# Reading the interface between a minibinder and an RNA methyltransferase

Our target is ribosomal RNA small subunit methyltransferase E from Chloracidobacterium.

Here is its sequence: MPGHRFYAPSENFTATSVQLAEDEAHHAVHVLRIRVGEVVTVFDGQGQVFQATVTEASKRGVRLALDAPLPALGESPLDLTLGVALLKADKFEWVIQKAVELGVTRIVPLVTRHVEPGLIRGASEKLERWSRISREATKQCGRGYLTPILPPQPVTDVLLSGGVKFFFTERQGNGWAAVVSRFPGHLPTVVALVGPEGGWSEDERQLAEAQGAHGITLGPRILRAETAAILAVGLLQTTFGDVAGQPL

And here is our starting design, a 70-residue minibinder: SEARKEELRYQIRLNQKGARGARAKLAEVYFHPGGLGEEEFYREVDQYLAQKVAHAQRVKAAKEELARLS

Modelled complex:
């Protein structure tokens, strides 16, 4: 992609200009060494993308003049919620990055029986950090919409919500092809649920069944949780979203 | 019969209420454990999780029977 790409929240835009937030401005000046007059891309994370020209670049801030609207990269037609159990920080952050690249609509950190209690206690304070990771992944992959990271929720609450839920389990699930055959047409909205390193408890598996979730076991080998999460998203986006590609 | 259908609808409502109660308790244990030690924390989680499963299974069974009677 030509030029640097920056994010600014919608409230920072006027009809003709935008002010970058402090962290984005710091990166632009000190890492990217942006100069006045440089042509860049800026997006608001809600589908508005502009070609812009740097009008101020200093330690006091970065300001851009909006030159022209640009077409936003189209989002996947699949509304995909990824519910992924809390994992150790580097693994969970990696899942966020890769799920954003694969076009997920939103991410829900899950509290499950086998998540370590320390990860639960620290989770809400990490939401800002996770949102920054999501924003950086959005910038890197060129999406026009930020992927929200929702507050952590017990998986048992997510299982009560309506809609189609795919419950990825290391045991006693159906194969991918068998489950997908039940949706021969369009599937516009889905929740994918991926458990922690320690797997699902038996009670969680039974609740998923009672709530009508579609249990899926991904092949014969035990996958690490982060591997299962990315494969689940990849399969869903390939089958019902945009990863398989569209005719040119 | 209509009497059986009405009993099933009552059981569904009763167990949905029980599931909401168990849901609220489970969320409280997860997010506001207070002074619970690790063993007590997991015992509380397992208790309310099991209650939630039981209510969900009863709702599922009642809904399936109700569908067969319609």
């Amino acid at each position: 992609m030509p030029g640097h790409r920056f994010y600014a929240p919608s409230e920072n835009f006027t009809a003709t200009s935008v002010q970058l937030a402090e962290d984005e401005a710091h990166h632009a000046v000190h890492v990217l060494r942006i100069r006045v007059g440089e042509v860049v891309t800026v997006f608001d994370g809600q589908g508005q993308v502009f070609q812009a020209t740097v009008t101020e670049a200093s330690k006091r801030g970065v300001r851009l003049a909006l030159d022209a609207p640009l077409p936003a990269l189209g989002e996947s037609p699949l509304d995909l919620t990824l519910g992924v159990a809390l994992l150790k920080a580097d693994k969970f952050e990696w899942v966020i990055q890769k799920a954003v690249e694969l076009g997920v609509t939103r991410i829900v950190p899950l509290v499950t029986r086998h998540v370590e209690p320390g990860l639960i206690r620290g989770a809400s304070e990490k939401l800002e950090r996770w949102s920054r990771i999501s924003r950086e992944a959005t910038k890197q992959c060129g999406r026009g919409y930020l992927t929200p990271i929702l507050p952590p929720q017990p998986v048992t609450d997510v299982l009560l919500s309506g809609g189609v839920k795919f419950f990825f389990t290391e045991r006693q699930g159906n194969g991918w092809a068998a489950v997908v055959s039940r949706f021969p047409g369009h599937l516009p909205t889905v929740v994918a649920l991926v458990g922690p390193e320690g797997g699902w408890s038996e009670d969680e598996r039974q609740l998923a069944e009672a709530q009508g979730a579609h249990g899926i076991t991904l092949g014969p080998r035990i996958l690490r949780a982060e591997t299962a999460a990315i494969l689940a998203v990849g399969l869903l986006q390939t089958t019902f979203g945009d990863v398989a590609g569209q005719p040119l | 019969s209509e009497a059986r259908k009405e009993e099933l609808r009552y059981q569904i409502r009763l167990n949905q209420k029980g599931a909401r109660g168990a849901r609220a308790k489970l969320a409280e244990v997860y997010f506001h454990p207070g002074g619970l030690g690790e063993e007590e924390f997991y015992r509380e989680v397992d208790q309310y999780l099991a209650q939630k499963v039981a209510h969900a299974q009863r709702v599922k069974a009642a809904k399936e029977e109700l569908a067969r009677l319609s």

The site spans loops and helices of the target. It offers nonpolar surface at V111, P117, I120, P152 and P154, and more around T156, L160, L207 and A210. Its charges include a positive R113 and the acidic D157, D203 and E204. The binder faces it with two helices.

Every structure and outcome here is computed by a model judging predicted interfaces, with nothing measured. Each trial makes one swap in the best design so far, which we'll call the reference.

## Trial 1: L49N

In the L49N variant, predicted recognition of the target is far poorer than in the reference. Leucine, on binder helix 2, rests against the target's D203 and E204. Asparagine instead hydrogen-bonds to target T156, and the whole binder shifts. The new bond apparently cannot replace the leucine's fit.

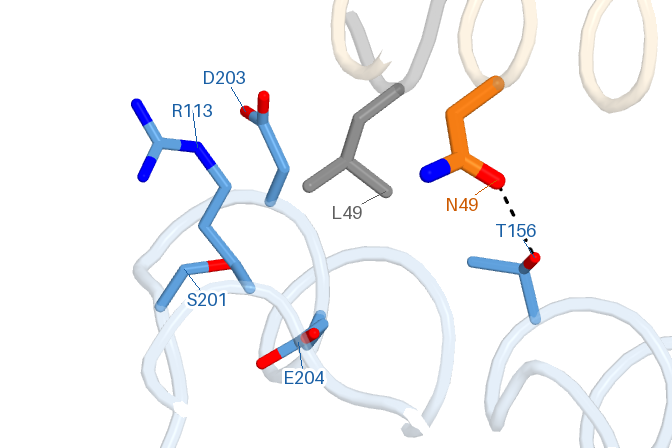
L49N, with the old side chain in gray, the new in orange, and target R113, T156, S201, D203 and E204 in blue. Throughout, dashed lines are the polar contacts of just the one model drawn; the discussion ignores those that don't recur across predictions.

## Trial 2: V45E

Introducing V45E is expected to lower binding sharply. This helix 2 valine only grazes the target's R113, so you might imagine glutamate making a salt bridge there. Yet the model finds no reliable placement for the binder. Perhaps the position is too enclosed for a charge.

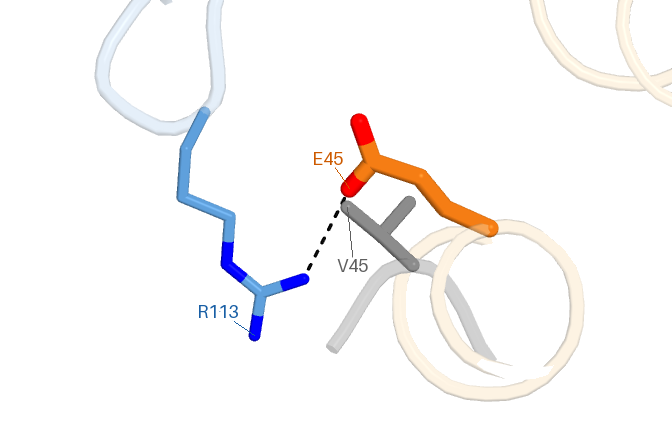
V45E beside target R113.

## Trial 3: A50L

With A50L, the design is predicted to rank far below the reference as a binder. Alanine on helix 2 just brushes the target's D203, and with leucine the docking becomes uncertain. A light contact need not mean spare room, and leucine may simply be too large.

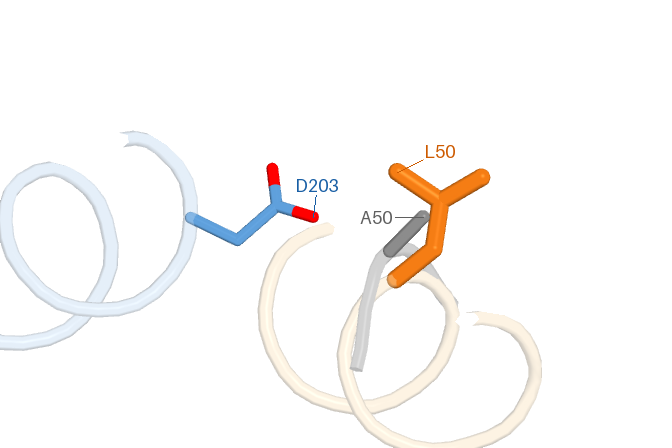
A50L near target D203.

## Trial 4: V53T

For V53T, predicted affinity goes steeply down. Valine on helix 2 sits against the target's D203. Threonine has nearly the same shape, with a hydroxyl replacing a methyl, yet it yields no dependable complex. That suggests the position needs to be nonpolar.

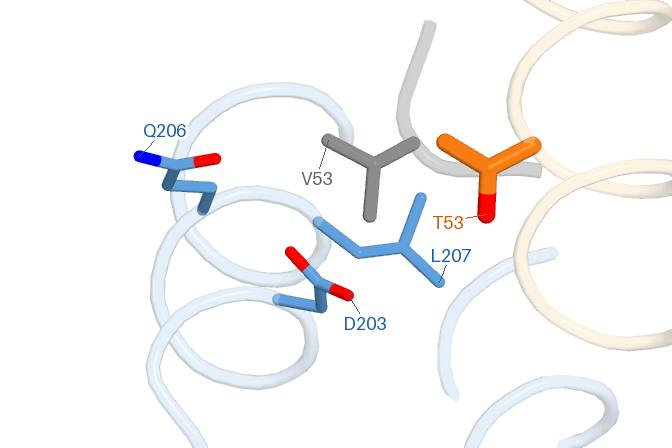
V53T with target D203, Q206 and L207.

## Trial 5: R23A

According to the structural model, R23A greatly increases binding, and we carry it forward. Arginine on helix 1 forms a salt bridge with the target's D157, which alanine hardly reaches. The contacts don't explain the gain, though confining a long, charged side chain may cost more than its bridge returns.

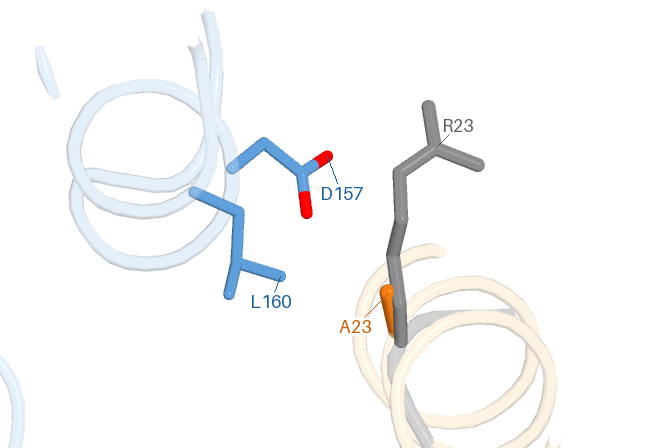
R23A facing target D157 and L160.

## Trial 6: Y30D

The Y30D variant is predicted to recognize the target far less well than our new reference. The helix 1 tyrosine lies across the target's V111, I120 and P154. With aspartate, no convincing arrangement emerges, plausibly because a small, charged group is a poor cover for a greasy patch.

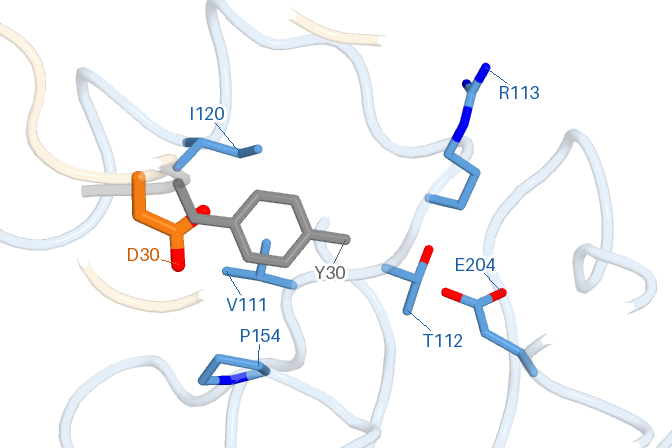
Y30D laid onto the earlier design's pose, with target V111, T112, R113, I120, P154 and E204.

## Trial 7: D46W

Introducing D46W should, by the model, weaken binding severely. Aspartate on helix 2 makes a salt bridge with the target's R113. Tryptophan removes the charge and adds a bulky ring, and the binder's placement becomes unreliable. Either change could be responsible.

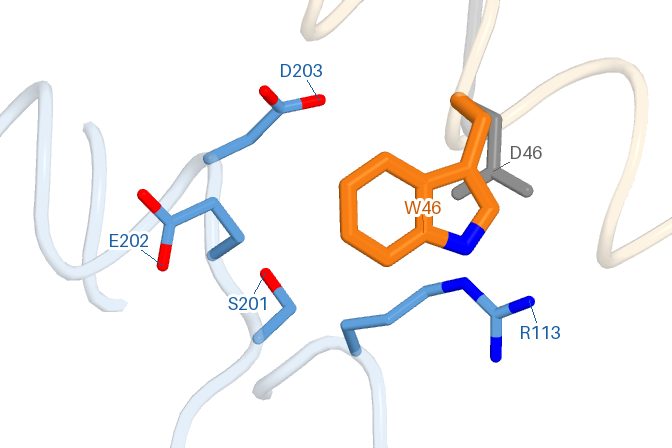
D46W laid onto the earlier design's pose, with target R113, S201, E202 and D203.

## Trial 8: F41Y

With F41Y, the design is predicted to bind better than the reference, so this swap stays alongside R23A. Both rings, on helix 2, lean on the target's P117. Meanwhile, binder Y30 trades its contact with target I120 for one with T112. The added hydroxyl shows no hydrogen bond to the target, so the benefit may be indirect.

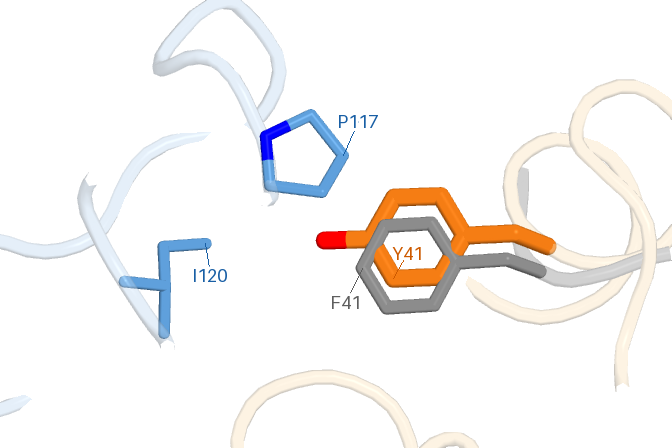
F41Y beside target P117 and I120.

## Trial 9: F31I

The computed affinity for F31I falls a long way. Phenylalanine on helix 1 nestles among the target's V111, I120, P152 and P154, whereas isoleucine holds no lasting contact, and several neighboring contacts rearrange. Being hydrophobic seems insufficient here without the reach of a ring.

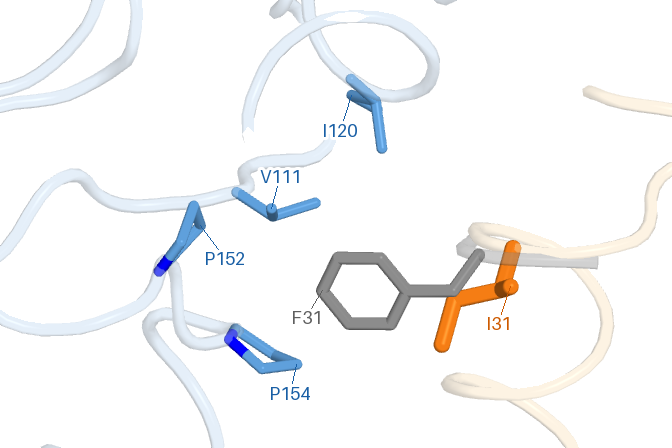
F31I with target V111, I120, P152 and P154.

## Trial 10: L26F

The model says L26F strongly decreases binding. Leucine on helix 1 fits against the target's T156, and with phenylalanine the complex can no longer be placed with confidence. The broader, stiffer ring probably crowds this spot.

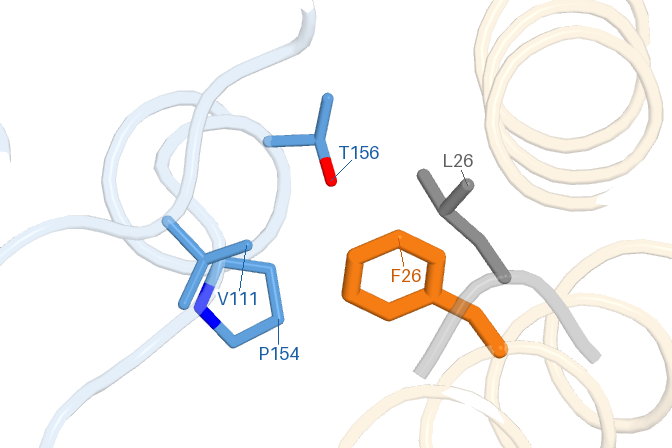
L26F near target V111, P154 and T156.

## Trial 11: K60I

In the K60I variant, predicted recognition is poorer than in the reference. Lysine on helix 2 lies against the target's A210, while isoleucine only skims it. Remember that lysine has a long hydrocarbon stem as well as a charge, and that reach may be what counts.

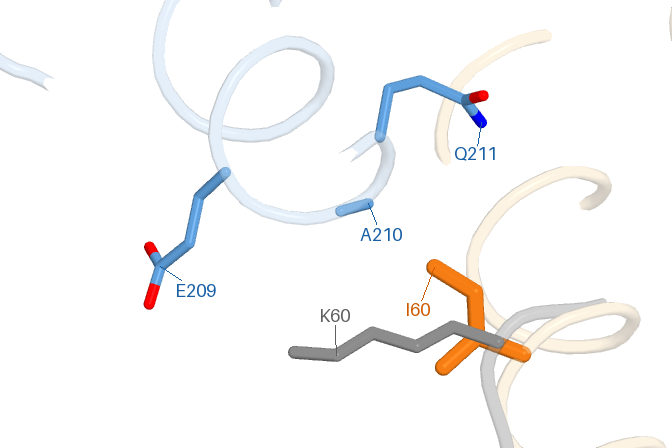
K60I opposite target E209, A210 and Q211.

## Trial 12: Y41M

Introducing Y41M is predicted to cut binding heavily. Methionine still meets the target's P117, and binder Y30 moves from target T112 back to I120. Binder E38 even gains a contact with P117, and binder Y42 a hydrogen bond to the backbone of target V115. These additions don't rescue it, perhaps because proline pairs better with a flat aromatic face.

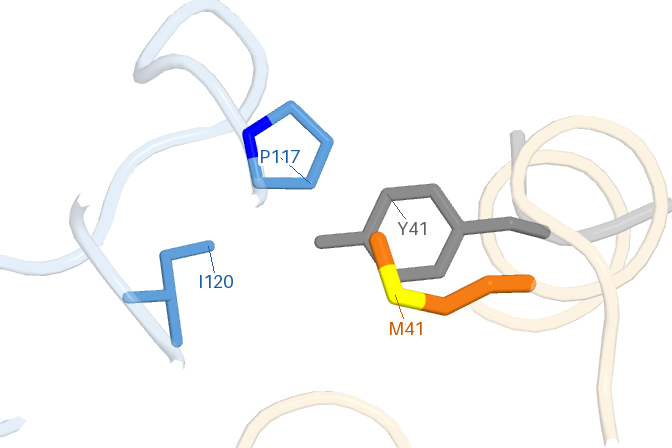
Y41M beside target P117 and I120.

## Trial 13: K52I

With K52I, the binder is predicted to rank above the reference, and the swap joins R23A/F41Y. In the reference, this helix 2 lysine touches the target's T156 and L160, hydrogen-bonds to T156 and forms a salt bridge with D157. Isoleucine gives up the polar bonds and settles against target T156, L160 and L207, while binder A19 picks up L160. Nonpolar packing appears to suit this leucine-lined surface better.

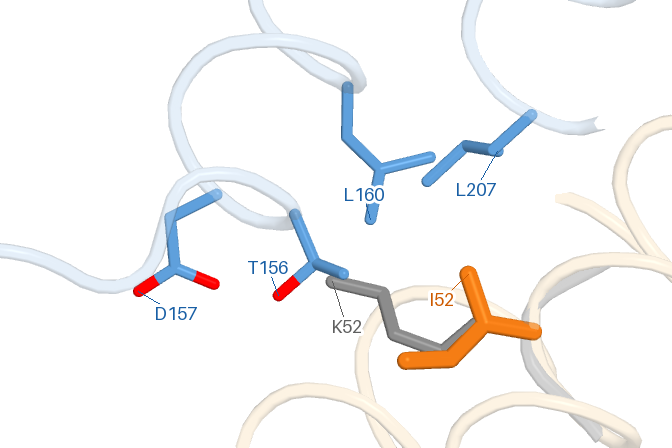
K52I among target T156, D157, L160 and L207.

## Trial 14: V59I

For V59I, predicted affinity is essentially flat, so we keep the reference. Neither side chain at this helix 2 position makes a consistent contact with the target, which is presumably why the extra carbon matters so little.

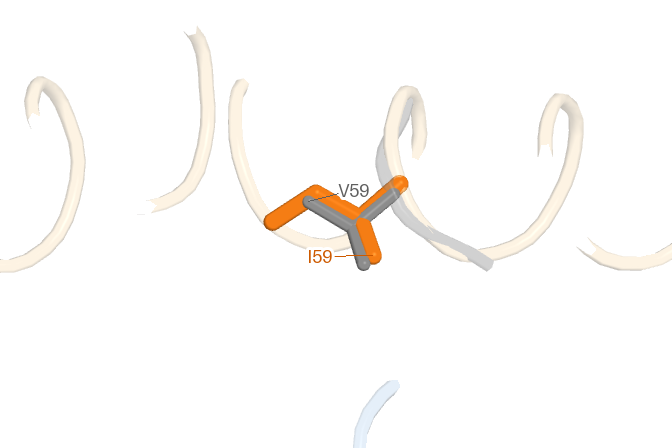
V59I, with no target residue close enough to draw.

## Trial 15: A56F

According to the model, A56F decreases binding. Alanine on helix 2 lightly touches the target's L207, A210 and Q211. Phenylalanine presses on target L160, L207 and Q211, but binder A19 loses its contact with L160. The ring may win its own contacts at the expense of the surrounding fit.

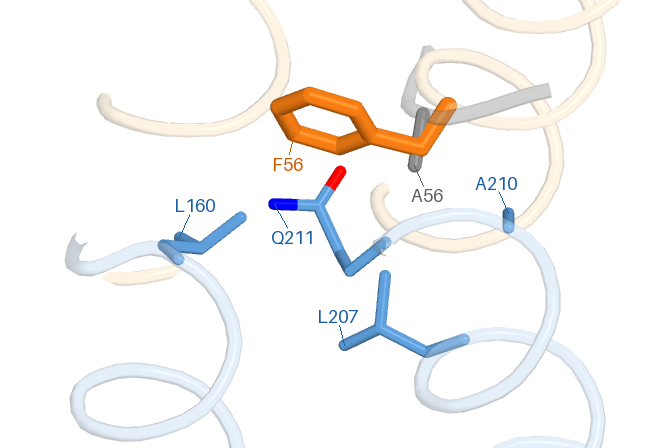
A56F with target L160, L207, A210 and Q211.

## Trial 16: Y42E

In the Y42E variant, modelled recognition about equals that of the reference, which stays unchanged. Tyrosine and glutamate both lie against the target's R113 from helix 2. No salt bridge appears, and the aromatic ring seems dispensable here.

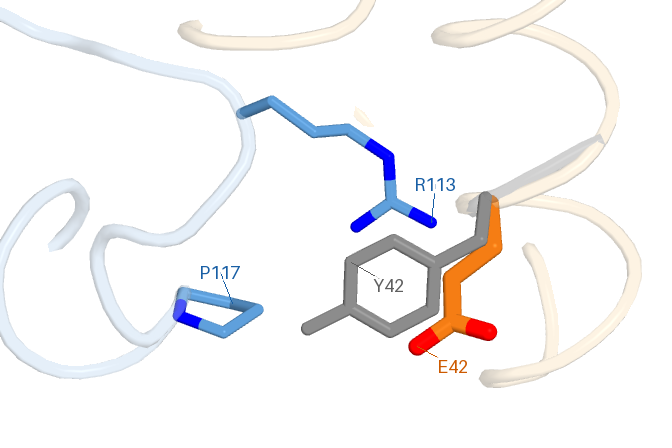
Y42E near target R113 and P117.

## Trial 17: D46E

Introducing D46E is expected to leave binding roughly intact, and we retain aspartate. Glutamate preserves both the contact and the salt bridge with the target's R113. Set beside the tryptophan result, this suggests that an acid suits the position, with some latitude in length.

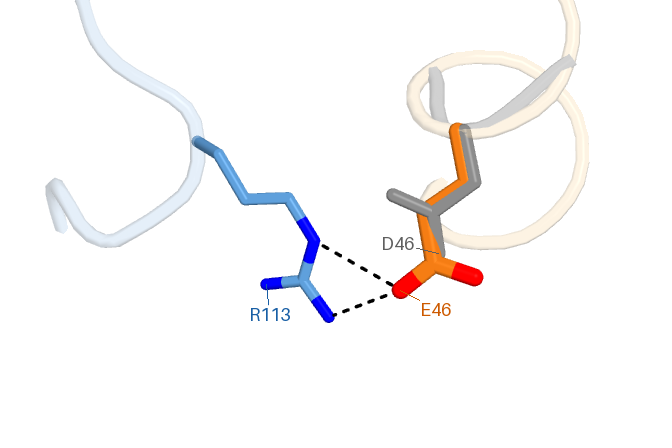
D46E facing target R113.

## Trial 18: F31Y

With F31Y, the binder is expected to rank alongside the reference, so phenylalanine stays. Tyrosine still covers the target's V111, I120 and P154, and exchanges packing against P152 for a hydrogen bond to its backbone. Given the isoleucine result, the ring looks like the important feature.

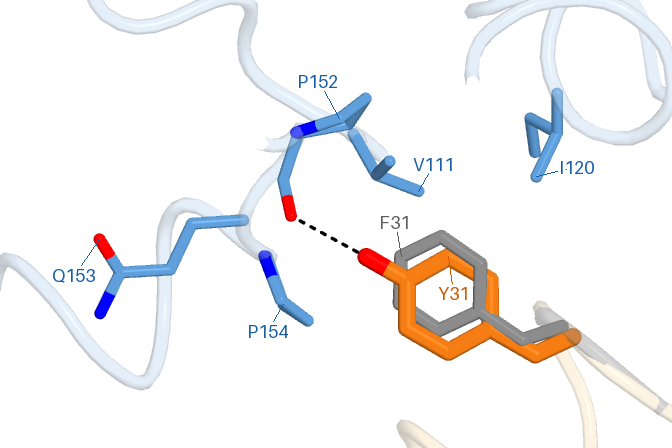
F31Y with target V111, I120, P152, Q153 and P154.

## What this target wants from a binder

Our best design is R23A/F41Y/K52I. It is predicted to bind far better than the start, with a confidently modelled interface.

Here is its sequence: SEARKEELRYQIRLNQKGARGAAAKLAEVYFHPGGLGEEEYYREVDQYLAQIVAHAQRVKAAKEELARLS

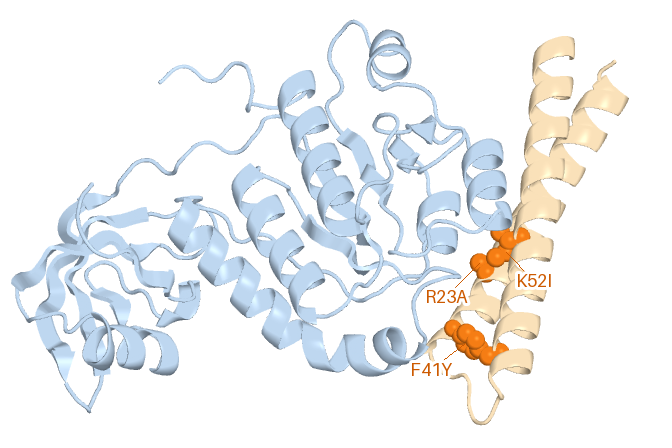
The whole final complex, with the target pale blue, the binder pale orange and side chains that differ from the start as orange spheres.

The predictions favor aromatic rings at binder positions 30 and 31, covering the target's patch around V111 and P154, and tyrosine at 41 against target P117. They favor aliphatic side chains at binder L26, L49, I52 and V53, which together meet target T156, L160, D203 and L207. They also favor an acid at binder 46 for target R113, alanine over arginine at 23, and lysine over isoleucine at 60. Binder positions 42 and 59 tolerate the swaps tried.

What should you avoid on the binder? The predictions argue against extra bulk at 26, 50 and 56, tryptophan at 46, an acid at 30 or 45, polar replacements at 49 and 53, and losing the ring at 31 or 41. Finally, judge each salt bridge in its setting: the model favors keeping the one to target R113, yet prefers the swaps that give up those to target D157.